# Designing a minibinder against PmrI

Consider a patch of protein surface where helices run alongside a stretch of strand, with loops around the rim. This is the site our binder covers on polymyxin resistance protein PmrI, from Gammaproteobacteria.

The target sequence: MFRIINKKDRSFYTKSLVLHASDLPEGRGWSPHIWQIVEGFNEITLTLLEAEDKVDSGDIWKKIRLKIPNHALWDEINHNLFRKEIELIDFAVRNFDSIVPTPQNTDIEPTYYPKRTPLDSKLDISKSIESQFNKIRVCDPNRFPAYLEIHGKKFKLTLEKVGDE

Our starting minibinder, 71 residues long: MDERREREVLQLERRDGKLVYRVDAYFEGDRIVIVLRIVSGPSEDFDDLRDELEEMFSFLDDDFDDDFEFR

A model of the two together, with the target as the first chain:
């Protein structure tokens, strides 16, 4: 987690928790579900953990898995992620009094994802669309559009499924 | 670049005030960050929780400006 939680907020609440879309301690850092999909993952772990000052290092309350259909676009991916996040929030509230958090496994070397920039959404025009499909489909066209440069000009690329709802 | 935060506050209290939680959601780069804060209390009063969270998250989809320069 890269957000610092205010000390006053933490002192009022007995627990502060975050949701992180990786199998911690792997995939600490930024935008883990996006990096994983670009890398070819079709199933990701969503971790509910305690908020700590050290990045994504808090004790674990629960992990669940989320399947990502290989044709899902950014909005469908986000929707599925939200539903799983809701499941974890519901779990946390219902089990608050009985949970025994588990420290992250220190035998596993942590890995870190960097903050994404617009360059990470740039397509290589020398490669096929198929080989870059995961990179294209994760891009929110309003916030982080996929784009390419050809003949000295930049073009946005947006995917729409034909025949789906 | 500049961060835009939209906060949704969802609090659930028992009649006697024992349980309160708050969900905050905001954009940080190209991800949505969700933070859940909880004060102690029994969990059995949360039958509507999923519906309240789904309603809250539906509002998160509507109003984000582009905060990323295209270069």
């Amino acid at each position: 987690m890269f957000r610092i939680i205010n000390k006053k907020d933490r002192s009022f609440y007995t627990k502060s928790l975050v949701l992180h879309a990786s199998d911690l301690p792997e995939g600490r850092g930024w935008s883990p579900h996006i990096w994983q999909i670009v890398e070819g993952f079709n199933e990701i772990t969503l971790t509910l953990l305690e908020a700590e000052d050290k990045v994504d290092s808090g004790d674990i309350w629960k992990k669940i898995r989320l399947k990502i259909p290989n044709h899902a676009l950014w909005d469908e991916i986000n929707h599925n992620l939200f539903r799983k996040e809701i499941e974890l929030i519901d779990f946390a509230v219902r089990n608050f009094d009985s949970i025994v958090p588990t420290p992250q496994n220190t035998d596993i070397e942590p890995t870190y994802y960097p903050k994404r920039t617009p360059l990470d959404s740039k397509l290589d025009i020398s490669k096929s669309i198929e080989s870059q499909f995961n990179k294209i489909r994760v891009c929110d066209p309003n916030r982080f559009p996929a784009y390419l440069e050809i003949h000295g000009k930049k073009f946005k690329l947006t995917l729409e499924k034909v025949g789906d709802e | 670049m500049d961060e835009r935060r939209e906060r949704e506050v969802l609090q659930l209290e028992r009649r006697d005030g024992k349980l309160v939680y708050r969900v905050d959601a905001y954009f940080e780069g190209d991800r949505i960050v969700i933070v859940l804060r909880i004060v102690s209390g029994p969990s059995e009063d949360f039958d509507d929780l999923r519906d309240e969270l789904e309603e809250m998250f539906s509002f998160l989809d509507d109003d984000f400006d582009d905060d990323f320069e295209f270069r």

Every structure and effect we discuss is computed from a model of the interface, not measured. In each round we mutate the binder and compare it with the baseline, the best design so far.

## Round 1: K18->R

We begin with K18->R, in a binder loop. The starting design has no reliable placement on the target, so we cannot say what the lysine touches.

Predicted binding is essentially unchanged. Exchanging one positive side chain for another leaves the placement just as uncertain, and we keep the starting design.

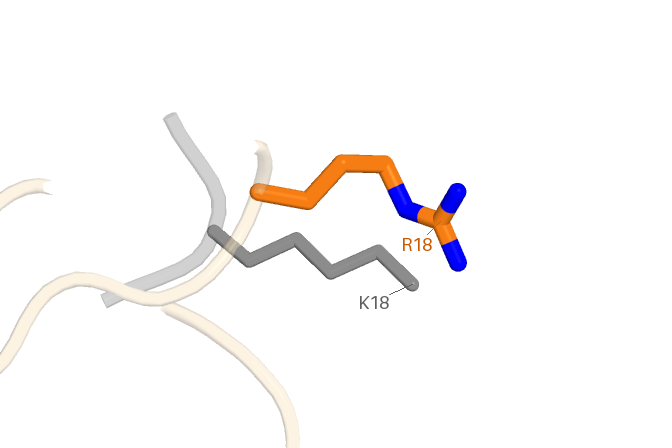
K18->R, with the old binder laid onto the new pose, the old side chain gray and the new one orange; target residues, blue in these close-ups, are too distant to draw here. Throughout, dashed lines are the polar contacts of just the one model drawn; the discussion ignores those that don't recur across predictions.

## Round 2: R31->Q, V39->S, F46->A

R31->Q and V39->S lie in the binder's third strand, and F46->A in its second helix. Again, we have no trustworthy contacts to start from.

Predicted affinity rises, and this becomes the baseline. The binder now has a defined position: Q31 rests against target S31, S39 against target F12, and A46 against target R94. Smaller side chains may let the surfaces meet, though we cannot credit any single mutation.

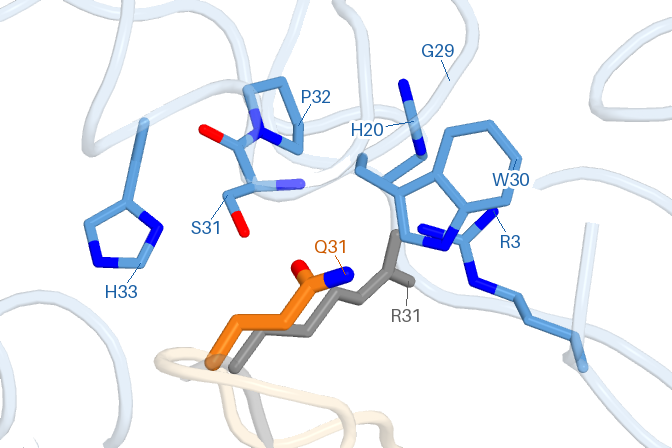
R31->Q, with target residues including W30, S31, P32 and H33.

## Round 3: I38->V, E69->G

In the third strand, I38 forms backbone hydrogen bonds with target T14 and K15 and packs against target A92, V93 and F96. E69, in the second helix, has no lasting contact. We try I38->V with E69->G.

The modelled interaction gets weaker, so the baseline stays. V38 keeps the backbone bonds and F96 but loses A92 and V93, while G69 grazes target W74, D140 and N142. Either thinner packing or a helix loosened by glycine could be responsible.

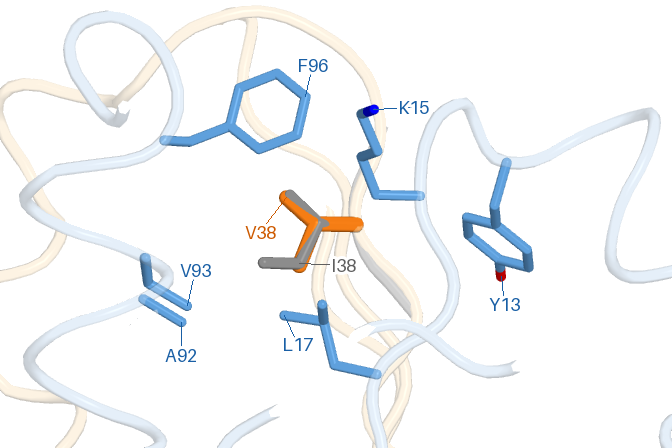
I38->V, with target K15, L17, A92, V93 and F96.

## Round 4: M1->A

M1->A shortens the binder's first residue, which has no regular partner on the target.

The predicted effect is neutral, and we leave it behind. The pose shifts, but alanine finds no partner either, suggesting that this terminus contributes little.

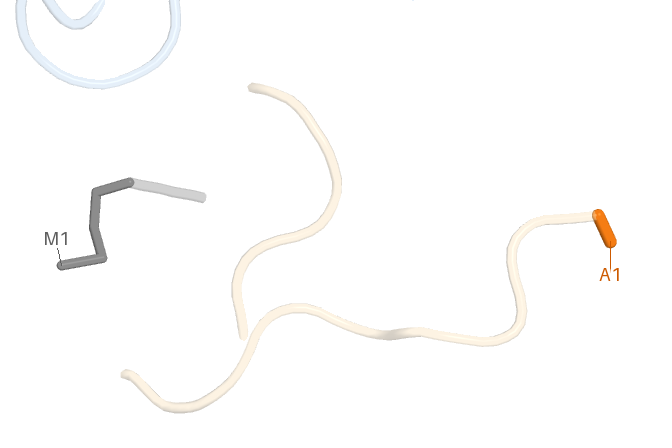
M1->A, with the old binder laid onto the new pose and no target residue near enough to draw.

## Round 5: R22->I, L53->M, D66->Q

R22, in the second strand, lies against target Y13. In the second helix, L53 packs against target I86 and I89, while D66 makes no persistent contact. The mutations are R22->I, L53->M and D66->Q.

Predicted affinity falls sharply, and we discard them. The model can no longer place the binder reliably. Flexible methionine may fit the isoleucines less well than branched leucine, but the other mutations are suspects too.

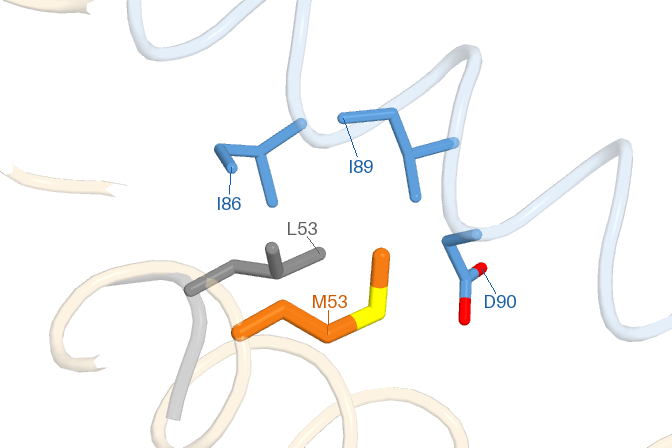
L53->M, with target I86, I89 and D90.

## Round 6: K18->R, P42->A

K18->R returns, now with P42->A in the second helix. The lysine stays clear of the target, and the proline only brushes target D97.

We get a predicted gain, and both mutations enter the baseline. The pose shifts: A42 brushes target V93, binder S40 gains a hydrogen bond to target D97, and binder Y21 leaves V93. R18 has no consistent contact. Removing proline may relax the backbone near S40, although that mutation is not tested alone.

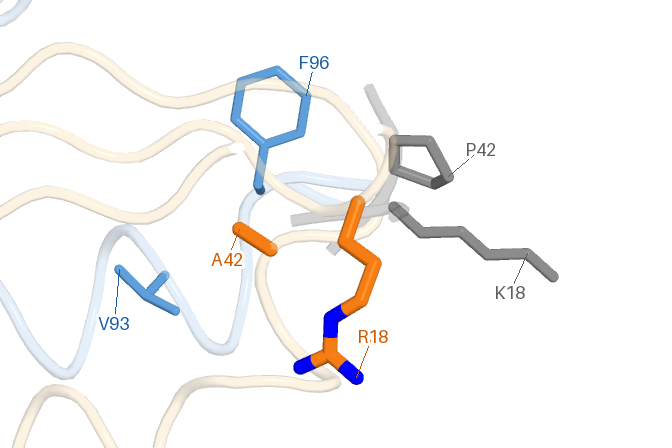
P42->A and K18->R, with the old binder laid onto the new pose, and target V93 and F96.

## Round 7: I34->M, R37->I, D47->S

Along the third strand, I34 nestles against target L19, F82 and E85, and R37 against target S16. On the second helix, D47 forms a salt bridge with target R94. We make I34->M, R37->I and D47->S.

The result is a large predicted loss, so none is kept. No dependable pose remains. Serine cannot supply the salt bridge, and the strand's packing may also suffer, but we cannot separate these effects.

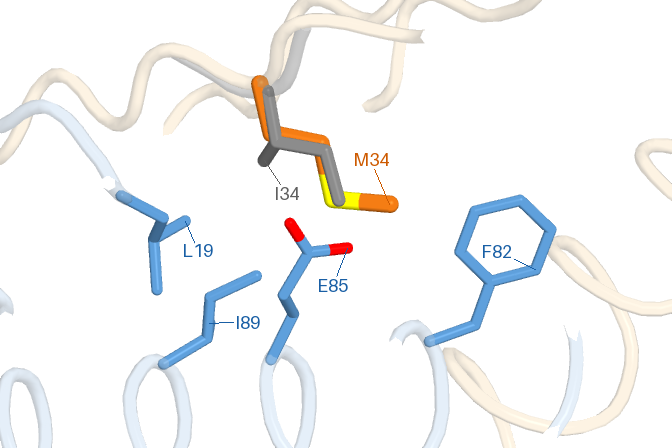
I34->M, with target L19, F82, E85 and I89.

## Round 8: I38->R

Here I38->R comes alone. The isoleucine bonds through its backbone to target K15, and its side chain sits among target W61, A92, V93 and F96.

Predicted binding is greatly reduced, and isoleucine stays. The binder loses its defined position, probably because this hydrophobic pocket offers neither room nor a partner for a long, charged side chain.

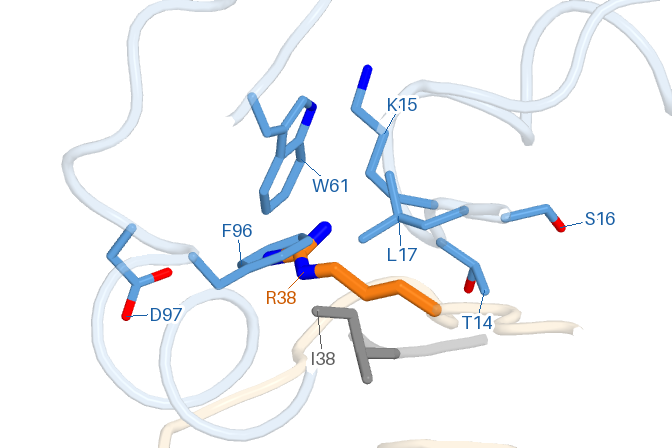
I38->R, with the variant laid onto the earlier pose, and target residues including K15, L17, W61 and F96.

## Round 9: F64->M

F64, late in the second helix, leans on target W74 and D75. What does F64->M do?

Predicted affinity falls, and we retain phenylalanine. M64 reaches target W74, N78 and F82. Elsewhere, binder Y21 and L49 pick up target V93 and I89, respectively, while binder S40 loses its bond to target D97. The added contacts apparently do not compensate; a flat aromatic ring may suit the tryptophan better.

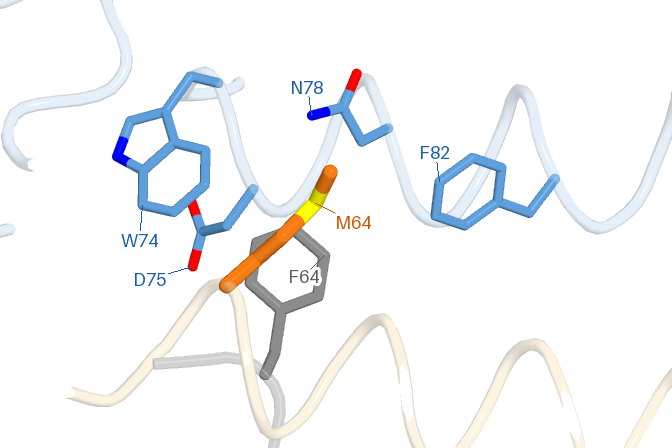
F64->M, with target W74, D75, N78 and F82.

## Round 10: D30->E, L36->Q

Binder D30, in a loop, hydrogen-bonds to target S31, forms a salt bridge with target R116, and touches target I34 and F144. Binder L36, in the third strand, pairs its backbone with target L17 and packs against both L17 and target I89. We try D30->E and L36->Q.

The predicted effect is strongly negative, and we drop both. The placement becomes uncertain. Glutamate may overreach aspartate's partners, or glutamine may be too polar for leucine's greasy surroundings.

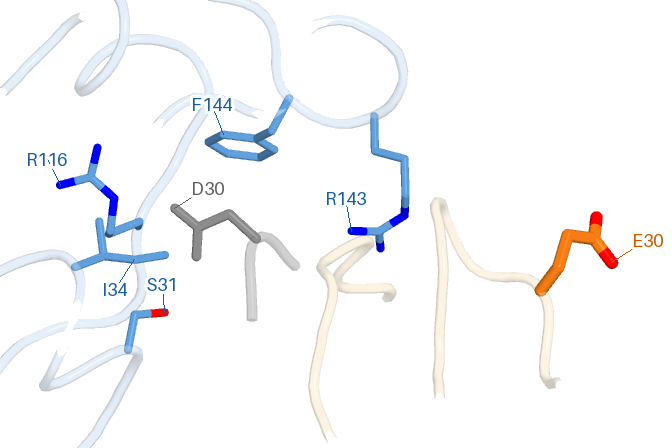
D30->E, with the variant laid onto the earlier pose, and target S31, I34, R116, R143 and F144.

## Round 11: E28->S, L36->E, F64->D

Next come E28->S, L36->E and F64->D. E28, in the second strand, skims target W30; L36 meets target L17 and I89; F64 meets target W74 and D75.

The modelled interaction gets much weaker, and the baseline stands. The binder adopts a different pose, with S28 and D64 off the target and E36 just reaching target Y13. Putting acids at two hydrophobic contacts plausibly undoes the original arrangement.

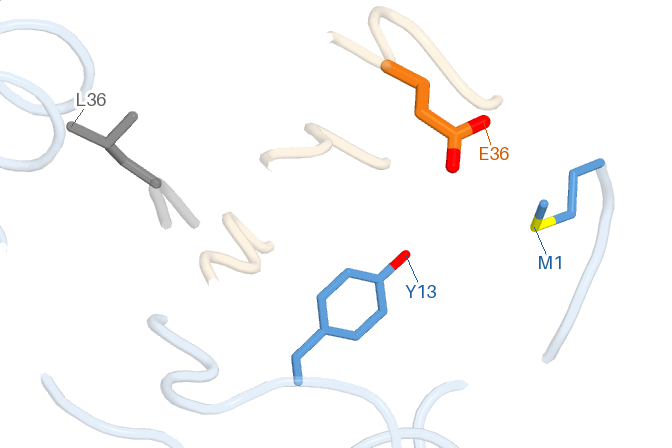
L36->E, with the old binder laid onto the new pose, and target M1 and Y13.

## Round 12: L10->Y

L10->Y is in the binder's first strand, where the leucine makes no sustained contact with the target.

Predicted affinity rises substantially, giving us a new baseline. Yet tyrosine makes no sustained contact either. Instead, binder S40 gives up target D97 and settles against target Y13, hydrogen-bonding to its backbone and extending the strand pairing. Tyrosine may act through the binder's own fold, but the contacts do not show how.

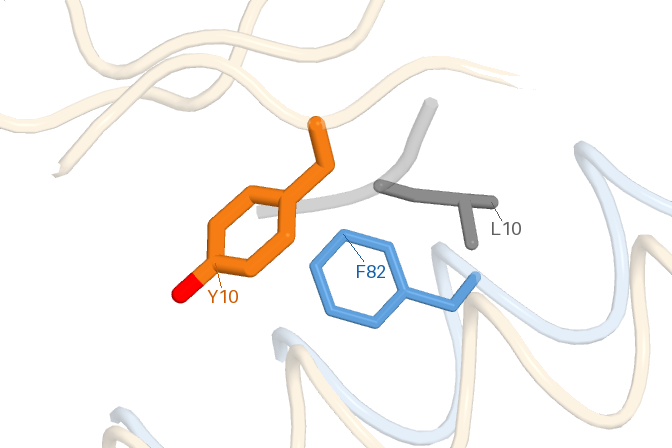
L10->Y, with target F82.

## Round 13: Q11->E, I38->V

We combine Q11->E, at a first-strand position without a regular target partner, with I38->V. The isoleucine currently bonds to target K15 and packs against target A92, V93 and F96.

Predicted binding is about the same, so the baseline holds. E11 remains unengaged, V38 loses only A92, and binder S39 gains a hydrogen bond to target T14. Valine seems tolerable here, which casts some suspicion on the glycine in round 3, although that baseline was different.

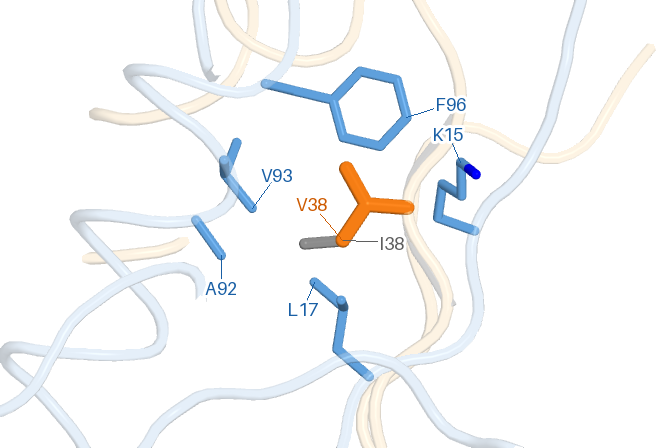
I38->V, with target K15, L17, A92, V93 and F96.

## Round 14: R37->D, S40->P, F64->M

Binder R37 touches target S16, the loop residue S40 bonds to target Y13, and F64 now lies against target W74, N78 and F82. We introduce R37->D, S40->P and F64->M.

A steep predicted loss follows, and we reject the set. In a shifted pose, D37 forms a salt bridge with target R10 and a hydrogen bond to S16, but binder R22 also approaches R10, a like charge. M64 loses F82. P40 packs against target T14 and F96 without the Y13 bonds, whose loss may outweigh the new salt bridge.

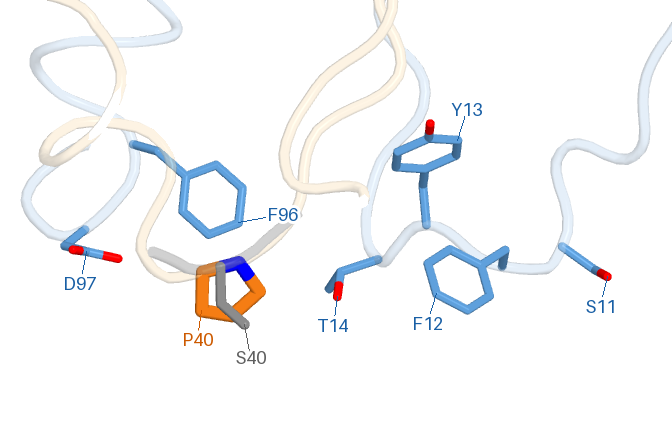
S40->P, with target residues including Y13, T14 and F96.

## Round 15: I38->D

I38->D puts a short acid where isoleucine pairs with target K15 and packs against target A92, V93 and F96.

Predicted affinity drops steeply, and we keep isoleucine. No convincing pose emerges. Since either charge fares badly here, the likely problem is burying charge in a hydrophobic pocket.

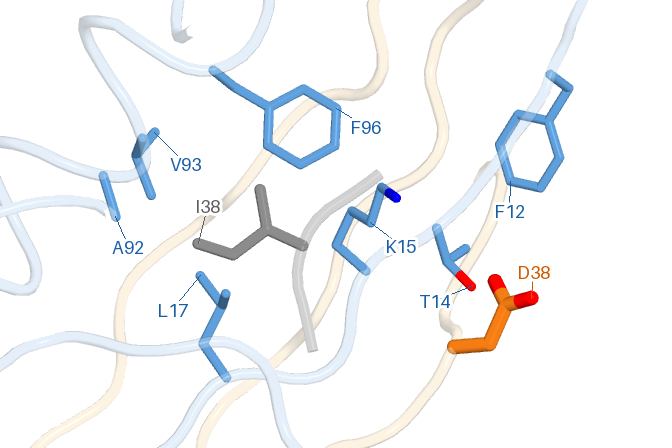
I38->D, with the variant laid onto the earlier pose, and target residues including K15, A92, V93 and F96.

## Round 16: R50->S

R50, in the second helix, packs against target I86 and forms a salt bridge with target D90, while sitting near the like charge of target R83. We try R50->S.

The modelled interaction weakens greatly, so arginine stays. Serine hydrogen-bonds to D90 but loses the salt bridge and packing. The pose shifts, and although binder E13 and V20 reach target Y13, binder S40 loses its bonds there. Arginine's reach and charge appear to outweigh any repulsion from R83.

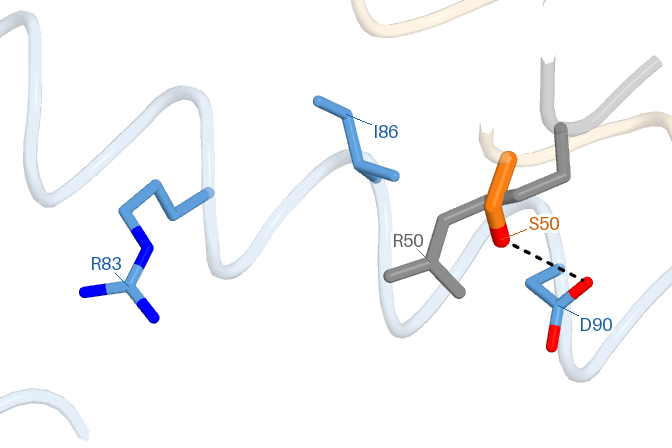
R50->S, with target R83, I86 and D90.

## Round 17: S40->P, F64->M

Now we make S40->P and F64->M, leaving R37 alone. Recall that S40 bonds to target Y13, and F64 contacts target W74, N78 and F82.

Predicted binding is heavily reduced, and neither is carried forward. M64 keeps those partners, while P40 again trades Y13 for target T14 and F96. Proline has no backbone NH or hydroxyl to donate, which probably matters, though methionine alone was already unfavorable. The loss in round 14 evidently did not require R37->D.

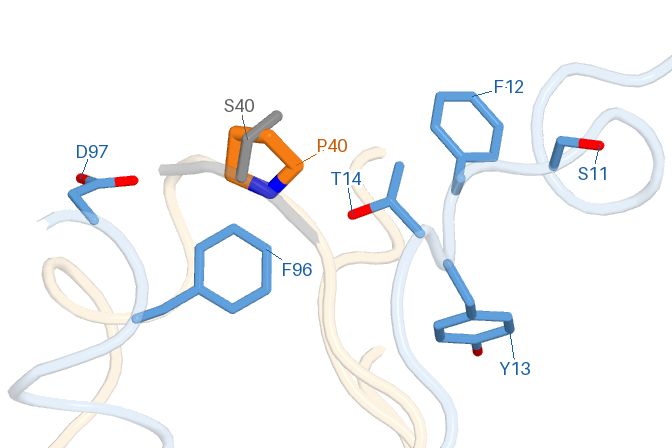
S40->P, with target F12, Y13, T14 and F96 among the residues drawn.

## Round 18: I38->W, F57->L, L60->S

I38 occupies its pocket by target A92, V93 and F96. On the second helix, F57 spans target H79, F82, R83 and I86, and L60 also touches F82. The mutations are I38->W, F57->L and L60->S.

The predicted effect is severely negative, leaving the baseline in place. The model finds no credible pose. Tryptophan may overfill the pocket while the smaller helix residues uncover F82; any of these could contribute.

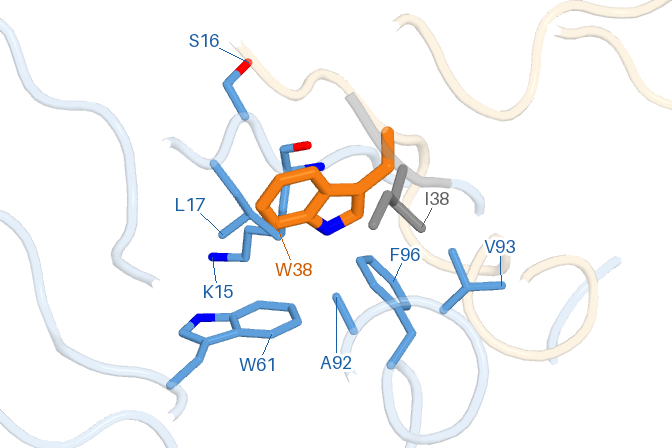
I38->W, with the variant laid onto the earlier pose, and target residues including W61, A92, V93 and F96.

## Round 19: I38->V, S43->G

We pair I38->V, in that same pocket, with S43->G in the second helix, where serine touches target R94.

Predicted affinity hardly moves, and we keep the baseline. V38 holds target K15, V93 and F96 but loses A92, and G43 makes a backbone hydrogen bond with V93. Binder S39 and D67 gain hydrogen bonds to target T14 and N142, respectively. These may offset the lost packing.

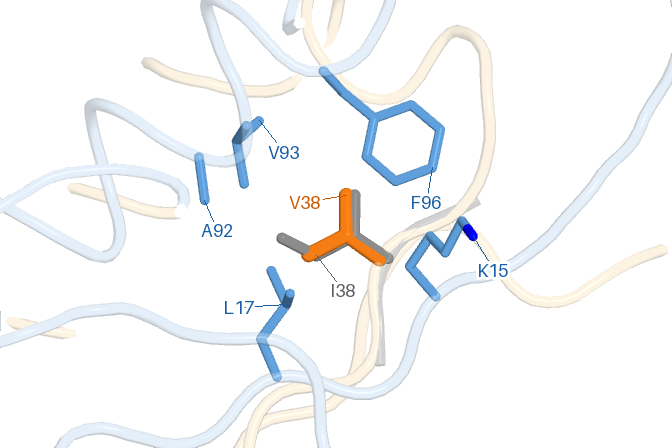
I38->V, beside target K15, L17, A92, V93 and F96.

## What this target wants

The best design comes from round 12, with far stronger predicted binding than the start and a confidently modelled interface. It carries L10->Y, K18->R, R31->Q, V39->S, P42->A and F46->A.

Its sequence: MDERREREVYQLERRDGRLVYRVDAYFEGDQIVIVLRISSGASEDADDLRDELEEMFSFLDDDFDDDFEFR

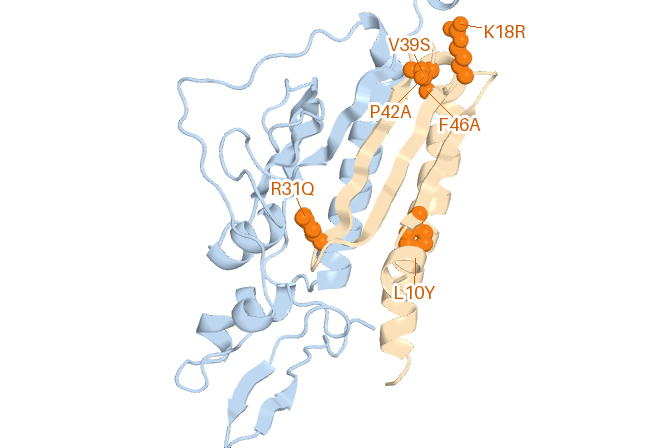
The whole final complex, with the target pale blue, the binder pale orange, and side chains that differ from the start as orange spheres.

The predictions favor a binder strand that pairs through L36, I38 and S40 with target L17, K15 and Y13. Position 38 suits a medium, branched hydrophobic residue, isoleucine or valine. They also favor keeping leucine at 36, serine at 40 and, for an apparently indirect benefit, tyrosine at 10.

Alongside that strand, the favored design lays hydrophobic I34, L53, F57 and L60 over the target surface around F82, I86 and I89, with aromatic F64 against target W74. Binder R50 pairs with target D90, and binder D30 and D47 with target R116 and R94. Of these, only R50 and F64 are tested alone.

The predictions argue against charge at binder position 38 and against shortening R50 to serine. Less certainly, since they come with other mutations, they disfavor tryptophan at 38, polar residues at 36, proline at 40, and trimming the side chains that cover target F82.